User: The target is the chi subunit of bacterial DNA polymerase III, and the binder is an antibody Fv.

Target sequence: MTRVDFYFNADDKAEVARKLAAKAYQAGQCALLYTADERLAGELDEGLWTAQPLAFIPHVRCGHPQAAATPILIGASDEGLKTHDLLINLADERPPQFSRFERLIEIVSRDPADRERARERYRFYQERGYPLHNVDLDKKNSR

Starting design: VH: QVQLVQSGAEVKKPGASVKVSCKAFGYTFTSSAIHWVRQAPGQGLEWVGWIRPLYNRTNYAQKFQGRVTMTRDTSISTAYMELSRLRSDDTAVYYCARVSRSYVSFDIWGQGTMVTVSS VL: DIQMTQSPSSVSASVGDRVTIACRASESILSQLNWYQQRPGKAPQLLIYAADFLESGVPSRFSGSGSGTDFTLTINSLQPEDFATYYCQQGDNVPVTFGGGTKLEIK

Computed backbone of the complex, before any changes:
Amino acid sequence: MTRVDFYFNADDKAEVARKLAAKAYQAGQCALLYTADERLAGELDEGLWTAQPLAFIPHVRCGHPQAAATPILIGASDEGLKTHDLLINLADERPPQFSRFERLIEIVSRDPADRERARERYRFYQERGYPLHNVDLDKKNSR
Amino acid sequence: QVQLVQSGAEVKKPGASVKVSCKAFGYTFTSSAIHWVRQAPGQGLEWVGWIRPLYNRTNYAQKFQGRVTMTRDTSISTAYMELSRLRSDDTAVYYCARVSRSYVSFDIWGQGTMVTVSS
Amino acid sequence: DIQMTQSPSSVSASVGDRVTIACRASESILSQLNWYQQRPGKAPQLLIYAADFLESGVPSRFSGSGSGTDFTLTINSLQPEDFATYYCQQGDNVPVTFGGGTKLEIK
Repeated sequence: MTRVDFYFNADDKAEVARKLAAKAYQAGQCALLYTADERLAGELDEGLWTAQPLAFIPHVRCGHPQAAATPILIGASDEGLKTHDLLINLADERPPQFSRFERLIEIVSRDPADRERARERYRFYQERGYPLHNVDLDKKNSR
Repeated sequence: QVQLVQSGAEVKKPGASVKVSCKAFGYTFTSSAIHWVRQAPGQGLEWVGWIRPLYNRTNYAQKFQGRVTMTRDTSISTAYMELSRLRSDDTAVYYCARVSRSYVSFDIWGQGTMVTVSS
Repeated sequence: DIQMTQSPSSVSASVGDRVTIACRASESILSQLNWYQQRPGKAPQLLIYAADFLESGVPSRFSGSGSGTDFTLTINSLQPEDFATYYCQQGDNVPVTFGGGTKLEIK
């Protein structure tokens, strides 16, 4: 059953997603960075090329011919993803394929409208009995 | 049903190499990484590195960089770890372990392979 | 690298006791903390992952808690088969690191 982690108090969703994708890659995991927003997908793609001066993280956009060989995908489709390890949701909607994944990370910004949409997704998972964790990104910066 | 089965114990002299095998049963071998973890007698657990069989990608702990090589043969669902230029402080039980696909937790472990390095 | 510190290094307890083992990370690992049991001469076995998720087949007397840097493993109503060494492990960053272990001795 998919385990759902809500990462809240994000200052920059794309930055959080890029860091999580880099950690997944370093640990040998496959991930889908879920978004239907083409502009955001481009920002994630570019950011993963430049995440660290000496780091290179193989990634492609959904539908790319190299998707079957690449551990990190960006877009709204899991087609070509080899293993369904991690789904990172950057959209304000529930990814329709979320239950195929072992872990879903929902990222919630400080914006009140985003928090409201995230509460709707949280209720959906809670009502259906998915395991839930709340992860406060402000705690990472305290102490 | 799901299991990892390792090759038998090895006794080696300093300066030699050892190659330990890890054969997977009961799951799709290419679906997750295989990590290698060692334990010296009476000591704790030390991470050596991982191989992702699907992509033939590896990541090694800095301590082992240049001495360890991890490979696999997907046709027989087997991962290998080779450690070269052995020293007496490489004496340990070497475990392979399957990582959970999302939490970097080791849900299936091999039985361990004792490697003894003595002059 | 993230250092993992376990305490105590050993504990003696009686059957039926409640035992608590602590694990501290040198920096926040959020909830990416796993617990293992290792019986003498055996491979480690996963007990708990992601701080508090119980692995399938593990008895309910085992529980985990914590987030950030401080985590605990609790064993309620200790049984004779719980004699083992317990390790925590962070899965947040590579290199993967383990605590030094806690040896549980049962009288």

What does the site look like?

Expert: It spans a helix end and loop from K23 to Q29, a loop around P71, acidic D85 and E102, and strands bearing R3, R103 and H133. All structures and binding effects here are computed predictions, not measurements. Binder residues are marked VH or VL, unmarked residues are the target's, and numbering is sequential along each chain.

User: What does VH A33S + VH Y103R do in the first round?

Expert: It scores below the start, which remains the incumbent. VH A33 grazes G28 and VH Y103 rests against R3 and R103, but the variant has no reliable pose. Those arginines may repel a new one, though neither substitution is tested alone.

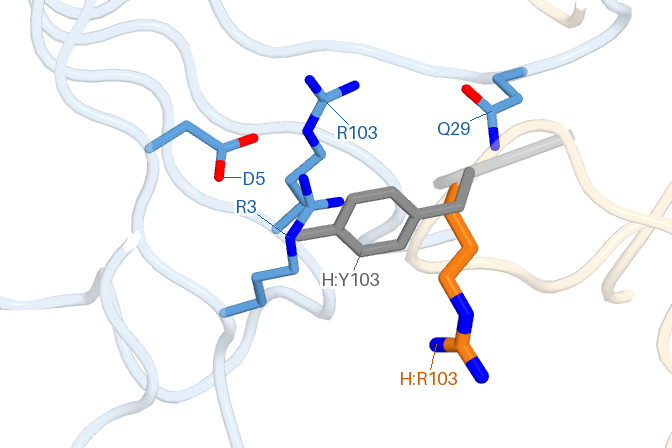
VH Y103R, old side chain gray and new orange, with target R3, D5, Q29 and R103 in blue. Only one of the repeated predictions is pictured each time, with dashes for its possible hydrogen bonds; the discussion ignores those that don't recur across predictions.

User: And VH S31A + VH Y103R?

Expert: This is also a poorer predicted binder. VH S31 only brushes T83 and D85, and the variant cannot be placed with confidence. Suspicion falls on the shared VH Y103R.

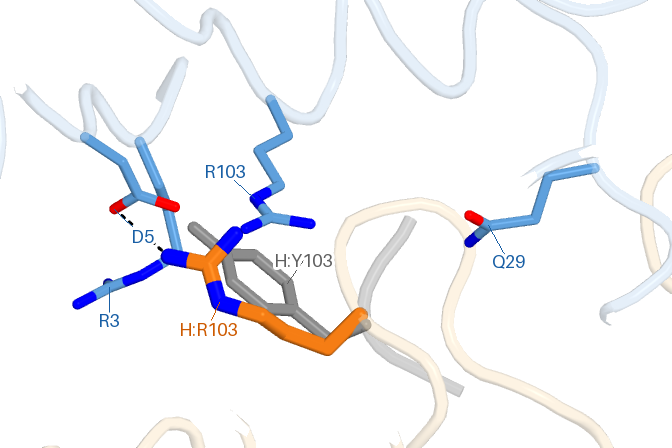
VH Y103R with target R3, D5, Q29 and R103.

User: What about VH Y103W + VL V94N?

Expert: The pair is predicted to diminish binding. No dependable pose emerges. Tryptophan may be too bulky beside R3 and R103, or polar asparagine may lose valine's packing against Q26.

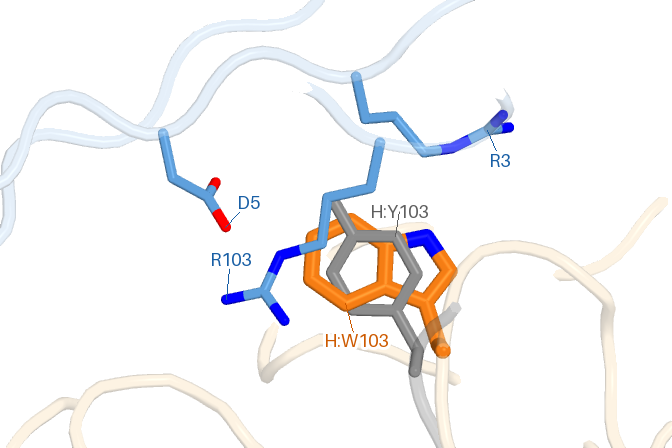
VH Y103W, overlaid on the earlier pose, with target R3, D5 and R103.

User: How does VL S31T fare?

Expert: It scores above the start and becomes the incumbent. In CDR-L1, serine skims H133 and V135, while threonine skims only V135. These faint contacts do not explain the gain.

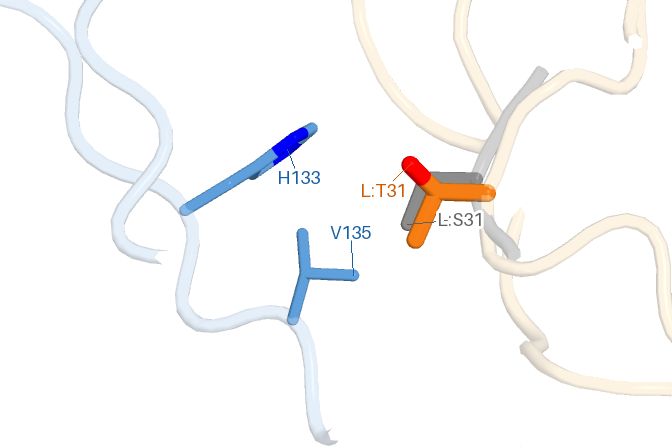
VL S31T with target H133 and V135.

User: And its neighbour, VL Q32S?

Expert: Predicted binding is about the same, so the incumbent stays. Glutamine grazes Y7 and R103, while the shorter serine makes no lasting contact, suggesting those touches contribute little.

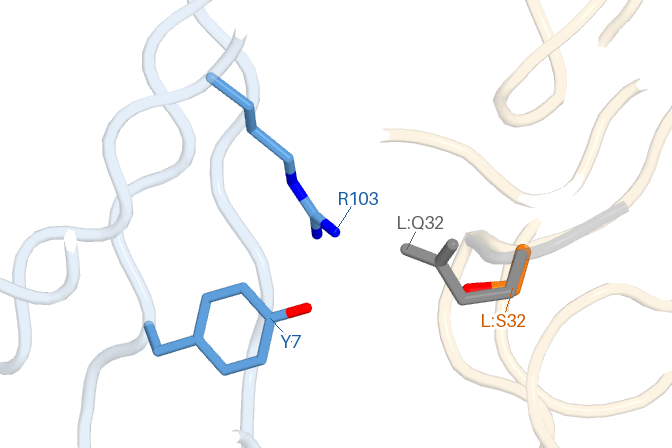
VL Q32S with target Y7 and R103.

User: What happens with VH S100Y + VH R101Q in CDR-H3?

Expert: Together they are predicted to boost binding, and both carry forward. VH position 100 trades a backbone hydrogen bond to Q29 for tyrosine packing against E102. VH Q101 gives up arginine's salt bridge with E102, but hydrogen-bonds to the G28 backbone and, through its own backbone, to Q29 and E102. VH S102 also gains hydrogen bonds to E102. This network may outweigh the lost charge pair.

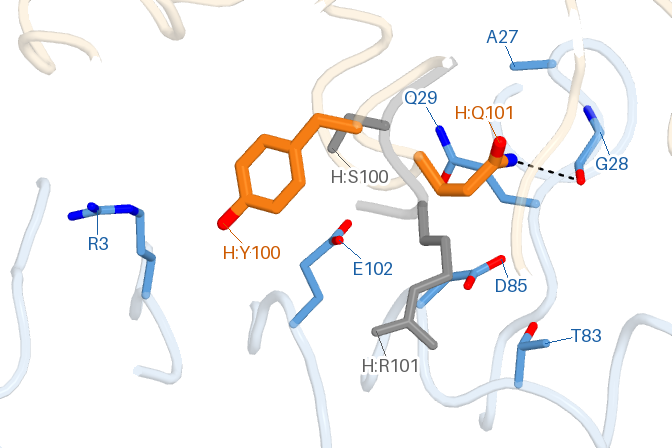
VH S100Y + VH R101Q with target G28, Q29, D85 and E102.

User: How about VL S28R + VL D52A?

Expert: It scores far below the incumbent. VL S28 had hydrogen-bonded to the K140 backbone and VL D52 to H133; now there is no trustworthy pose. Arginine brings positive charge toward a lysine, and alanine's side chain cannot hydrogen-bond, so either could be responsible.

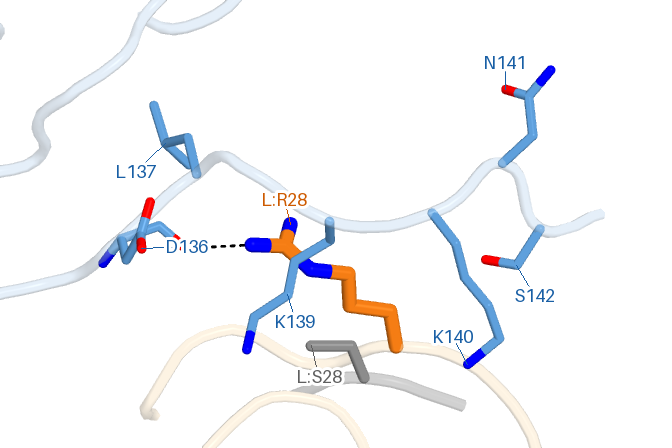
VL S28R with target D136, L137, K139 and K140.

User: And VH V104I + VL N93D?

Expert: It scores about level with the incumbent and is not kept. Isoleucine sits more snugly against A27 and Q29, as does aspartate against K23, but the closer contact brings no evident benefit.

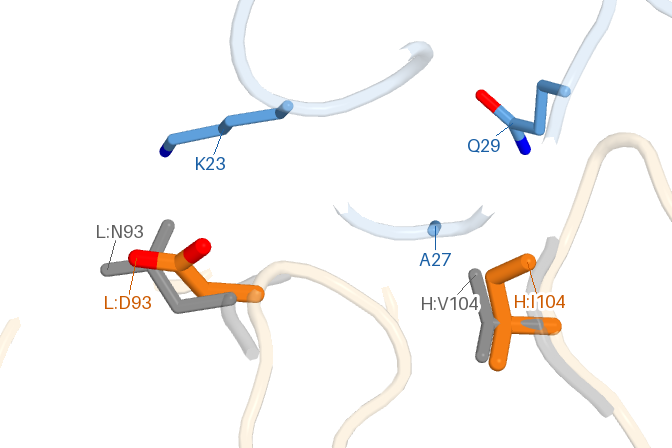
VH V104I + VL N93D with target K23, A27 and Q29.

User: What does VH Y55L + VH R57L do in CDR-H2?

Expert: This is a far better predicted binder and the new incumbent. The tyrosine lay against C30, A69, T70 and P71 and hydrogen-bonded to the T70 backbone, while the arginine bonded to Y25. Now both leucines meet P71, with VH L55 also against A69.

Elsewhere, VH H35 gains a hydrogen bond to the A27 backbone and VH Y103 to D5, while VH Q101 loses its bond to G28 and VH S102 its bonds to E102. Compact nonpolar side chains may suit the alanine and proline patch and let the interface resettle, though the credit belongs to the pair.

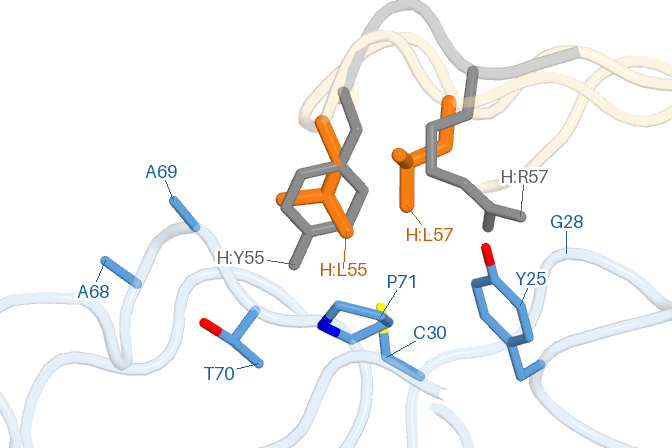
VH Y55L + VH R57L with target Y25, C30, A69, T70 and P71.

User: What about VH V99L?

Expert: Predicted binding hardly changes, and the incumbent stands. Valine only brushes Q29, whereas the longer leucine presses against G28 and Q29, and VL D92 adds a backbone hydrogen bond to K23. Here those additions do not pay.

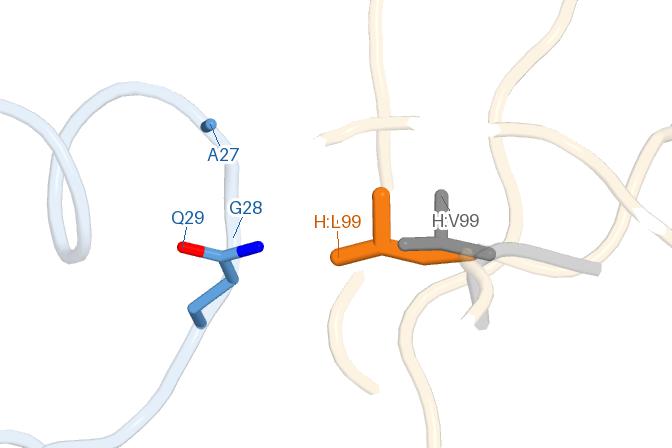
VH V99L with target A27, G28 and Q29.

User: And VH Q101G + VL D92M?

Expert: This is predicted to diminish binding greatly. The salt bridge from VL D92 to K23 disappears, as do glutamine's light contacts with Q29 and E102. The binder adopts a different pose, with methionine bonded backbone to backbone with F56 and glycine near V60, H64 and Q66. Losing a charged anchor, loosening CDR-H3, or both may explain the move.

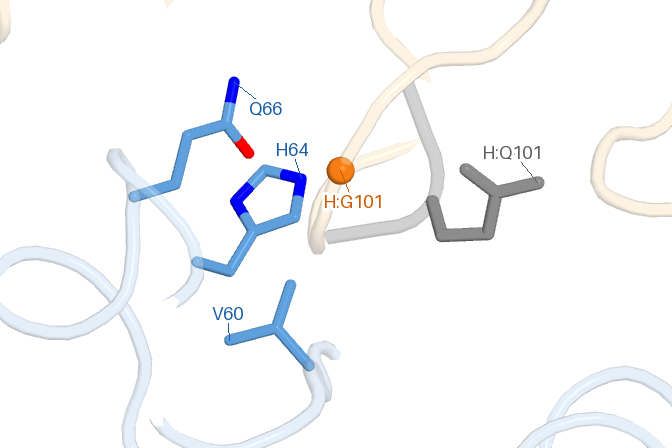
VH Q101G, with the old binder overlaid on the new pose, near target V60, H64 and Q66.

User: How does VH Q101R + VL L30Y compare?

Expert: It roughly ties with the incumbent, which stays. The arginine's backbone hydrogen-bonds to E102, but its charge lies near R3, perhaps offsetting that and new bonds elsewhere to Q29 and H133. Tyrosine rests on V135 as leucine did.

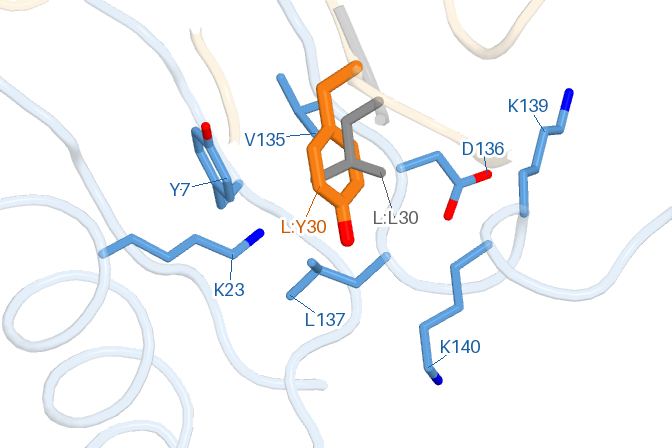
VL L30Y with target Y7, V135, K139 and K140.

User: What about VH Y103D + VH V104Y?

Expert: It is a far poorer predicted binder. VH Y103 had lain against R3, D5 and R103 and hydrogen-bonded to D5; the variant has no convincing pose. Aspartate lacks the ring and may be repelled by D5, while tyrosine may crowd A27 where valine fitted.

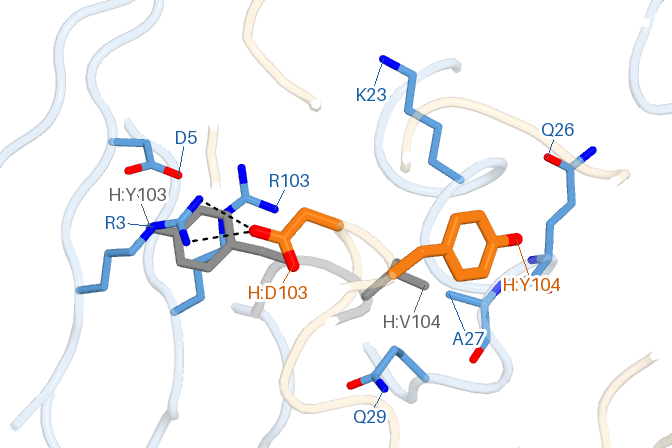
VH Y103D + VH V104Y with target R3, D5, A27 and R103.

User: And VL T31N + VL Y49E?

Expert: Predicted binding stays about level, so neither is kept. Asparagine replaces a glancing contact with V135 by a hydrogen bond to H133. In the framework, glutamate replaces tyrosine's hydrogen bond to R3 with a salt bridge. The cost of removing water from these polar groups may cancel their benefit.

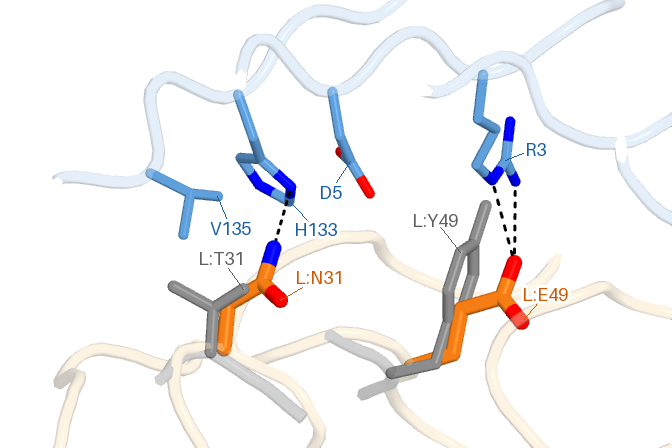
VL T31N + VL Y49E with target R3, D5, H133 and V135.

User: What does VH V99L + VH Y100S do?

Expert: It scores above the incumbent and replaces it. Leucine settles against G28 where valine only skimmed Q29, and the restored serine grazes Q29 where tyrosine grazed E102. VH Q101 gains a hydrogen bond to D85, and VH S102 a backbone bond to Q29. Since VH V99L alone was neutral, the smaller serine seems to help the loop settle, at least beside leucine.

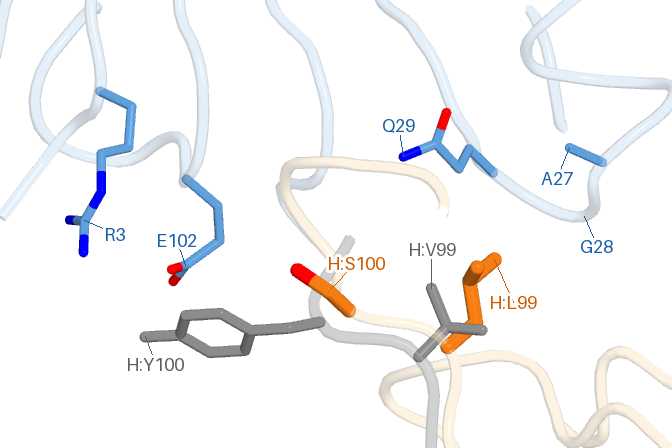
VH V99L + VH Y100S with target G28, Q29 and E102.

User: How about VH Y103D + VL V94E?

Expert: The pair scores far below the incumbent. No reliable pose is found. Aspartate again removes the ring from R3 and R103 and puts an acid near D5, while glutamate brings charge where valine met Q26 and A27. Either may contribute.

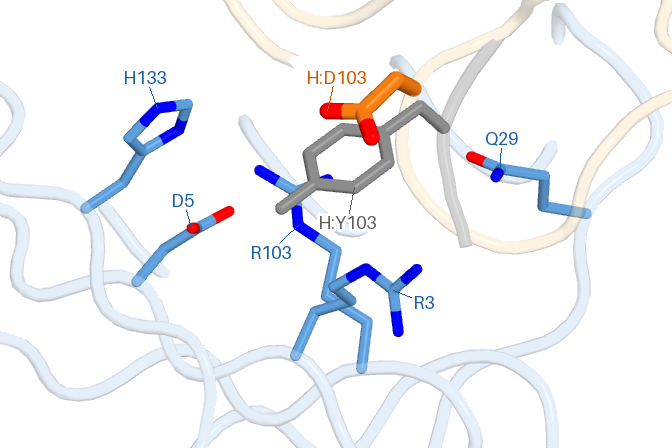
VH Y103D, overlaid on the earlier pose, with target R3, D5 and R103.

User: Which design ranks highest overall?

Expert: The one carrying VH Y55L + VH R57L + VH V99L + VH R101Q + VL S31T. It is a far better predicted binder than the start, with a confidently modelled interface.

Final design: VH: QVQLVQSGAEVKKPGASVKVSCKAFGYTFTSSAIHWVRQAPGQGLEWVGWIRPLLNLTNYAQKFQGRVTMTRDTSISTAYMELSRLRSDDTAVYYCARLSQSYVSFDIWGQGTMVTVSS VL: DIQMTQSPSSVSASVGDRVTIACRASESILTQLNWYQQRPGKAPQLLIYAADFLESGVPSRFSGSGSGTDFTLTINSLQPEDFATYYCQQGDNVPVTFGGGTKLEIK

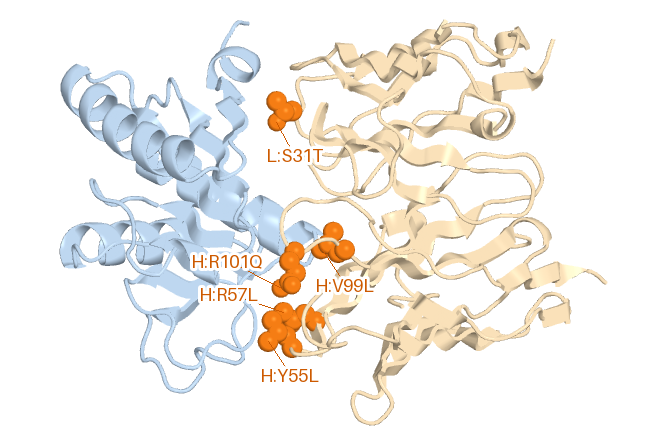
The final complex, target pale blue and binder pale orange, with side chains that differ from the start as orange spheres.

User: What does this target want from a binder?

Expert: The predictions favor leucines at VH 55 and 57 against the P71 loop, the pair behind the largest gain. Nearby, VH W50 and VH N59 hold Q26, and VH R52 pairs with D85, though none of these is varied. In CDR-H3, they favor leucine, small serine and neutral glutamine at VH 99 to 101, with tyrosine at VH 103 spanning R3, D5 and R103.

On VL, they favor threonine at 31 and keeping serine at 28 near K140, aspartates at 52 and 92 for H133 and K23, and valine at 94 against Q26. VL 30, 32 and 49 appear more tolerant.

They argue against charged or bulkier residues at VH 103, glycine at VH 101, arginine at VL 28, polar residues at VL 94 and removing those aspartates, although each warning rests on paired substitutions.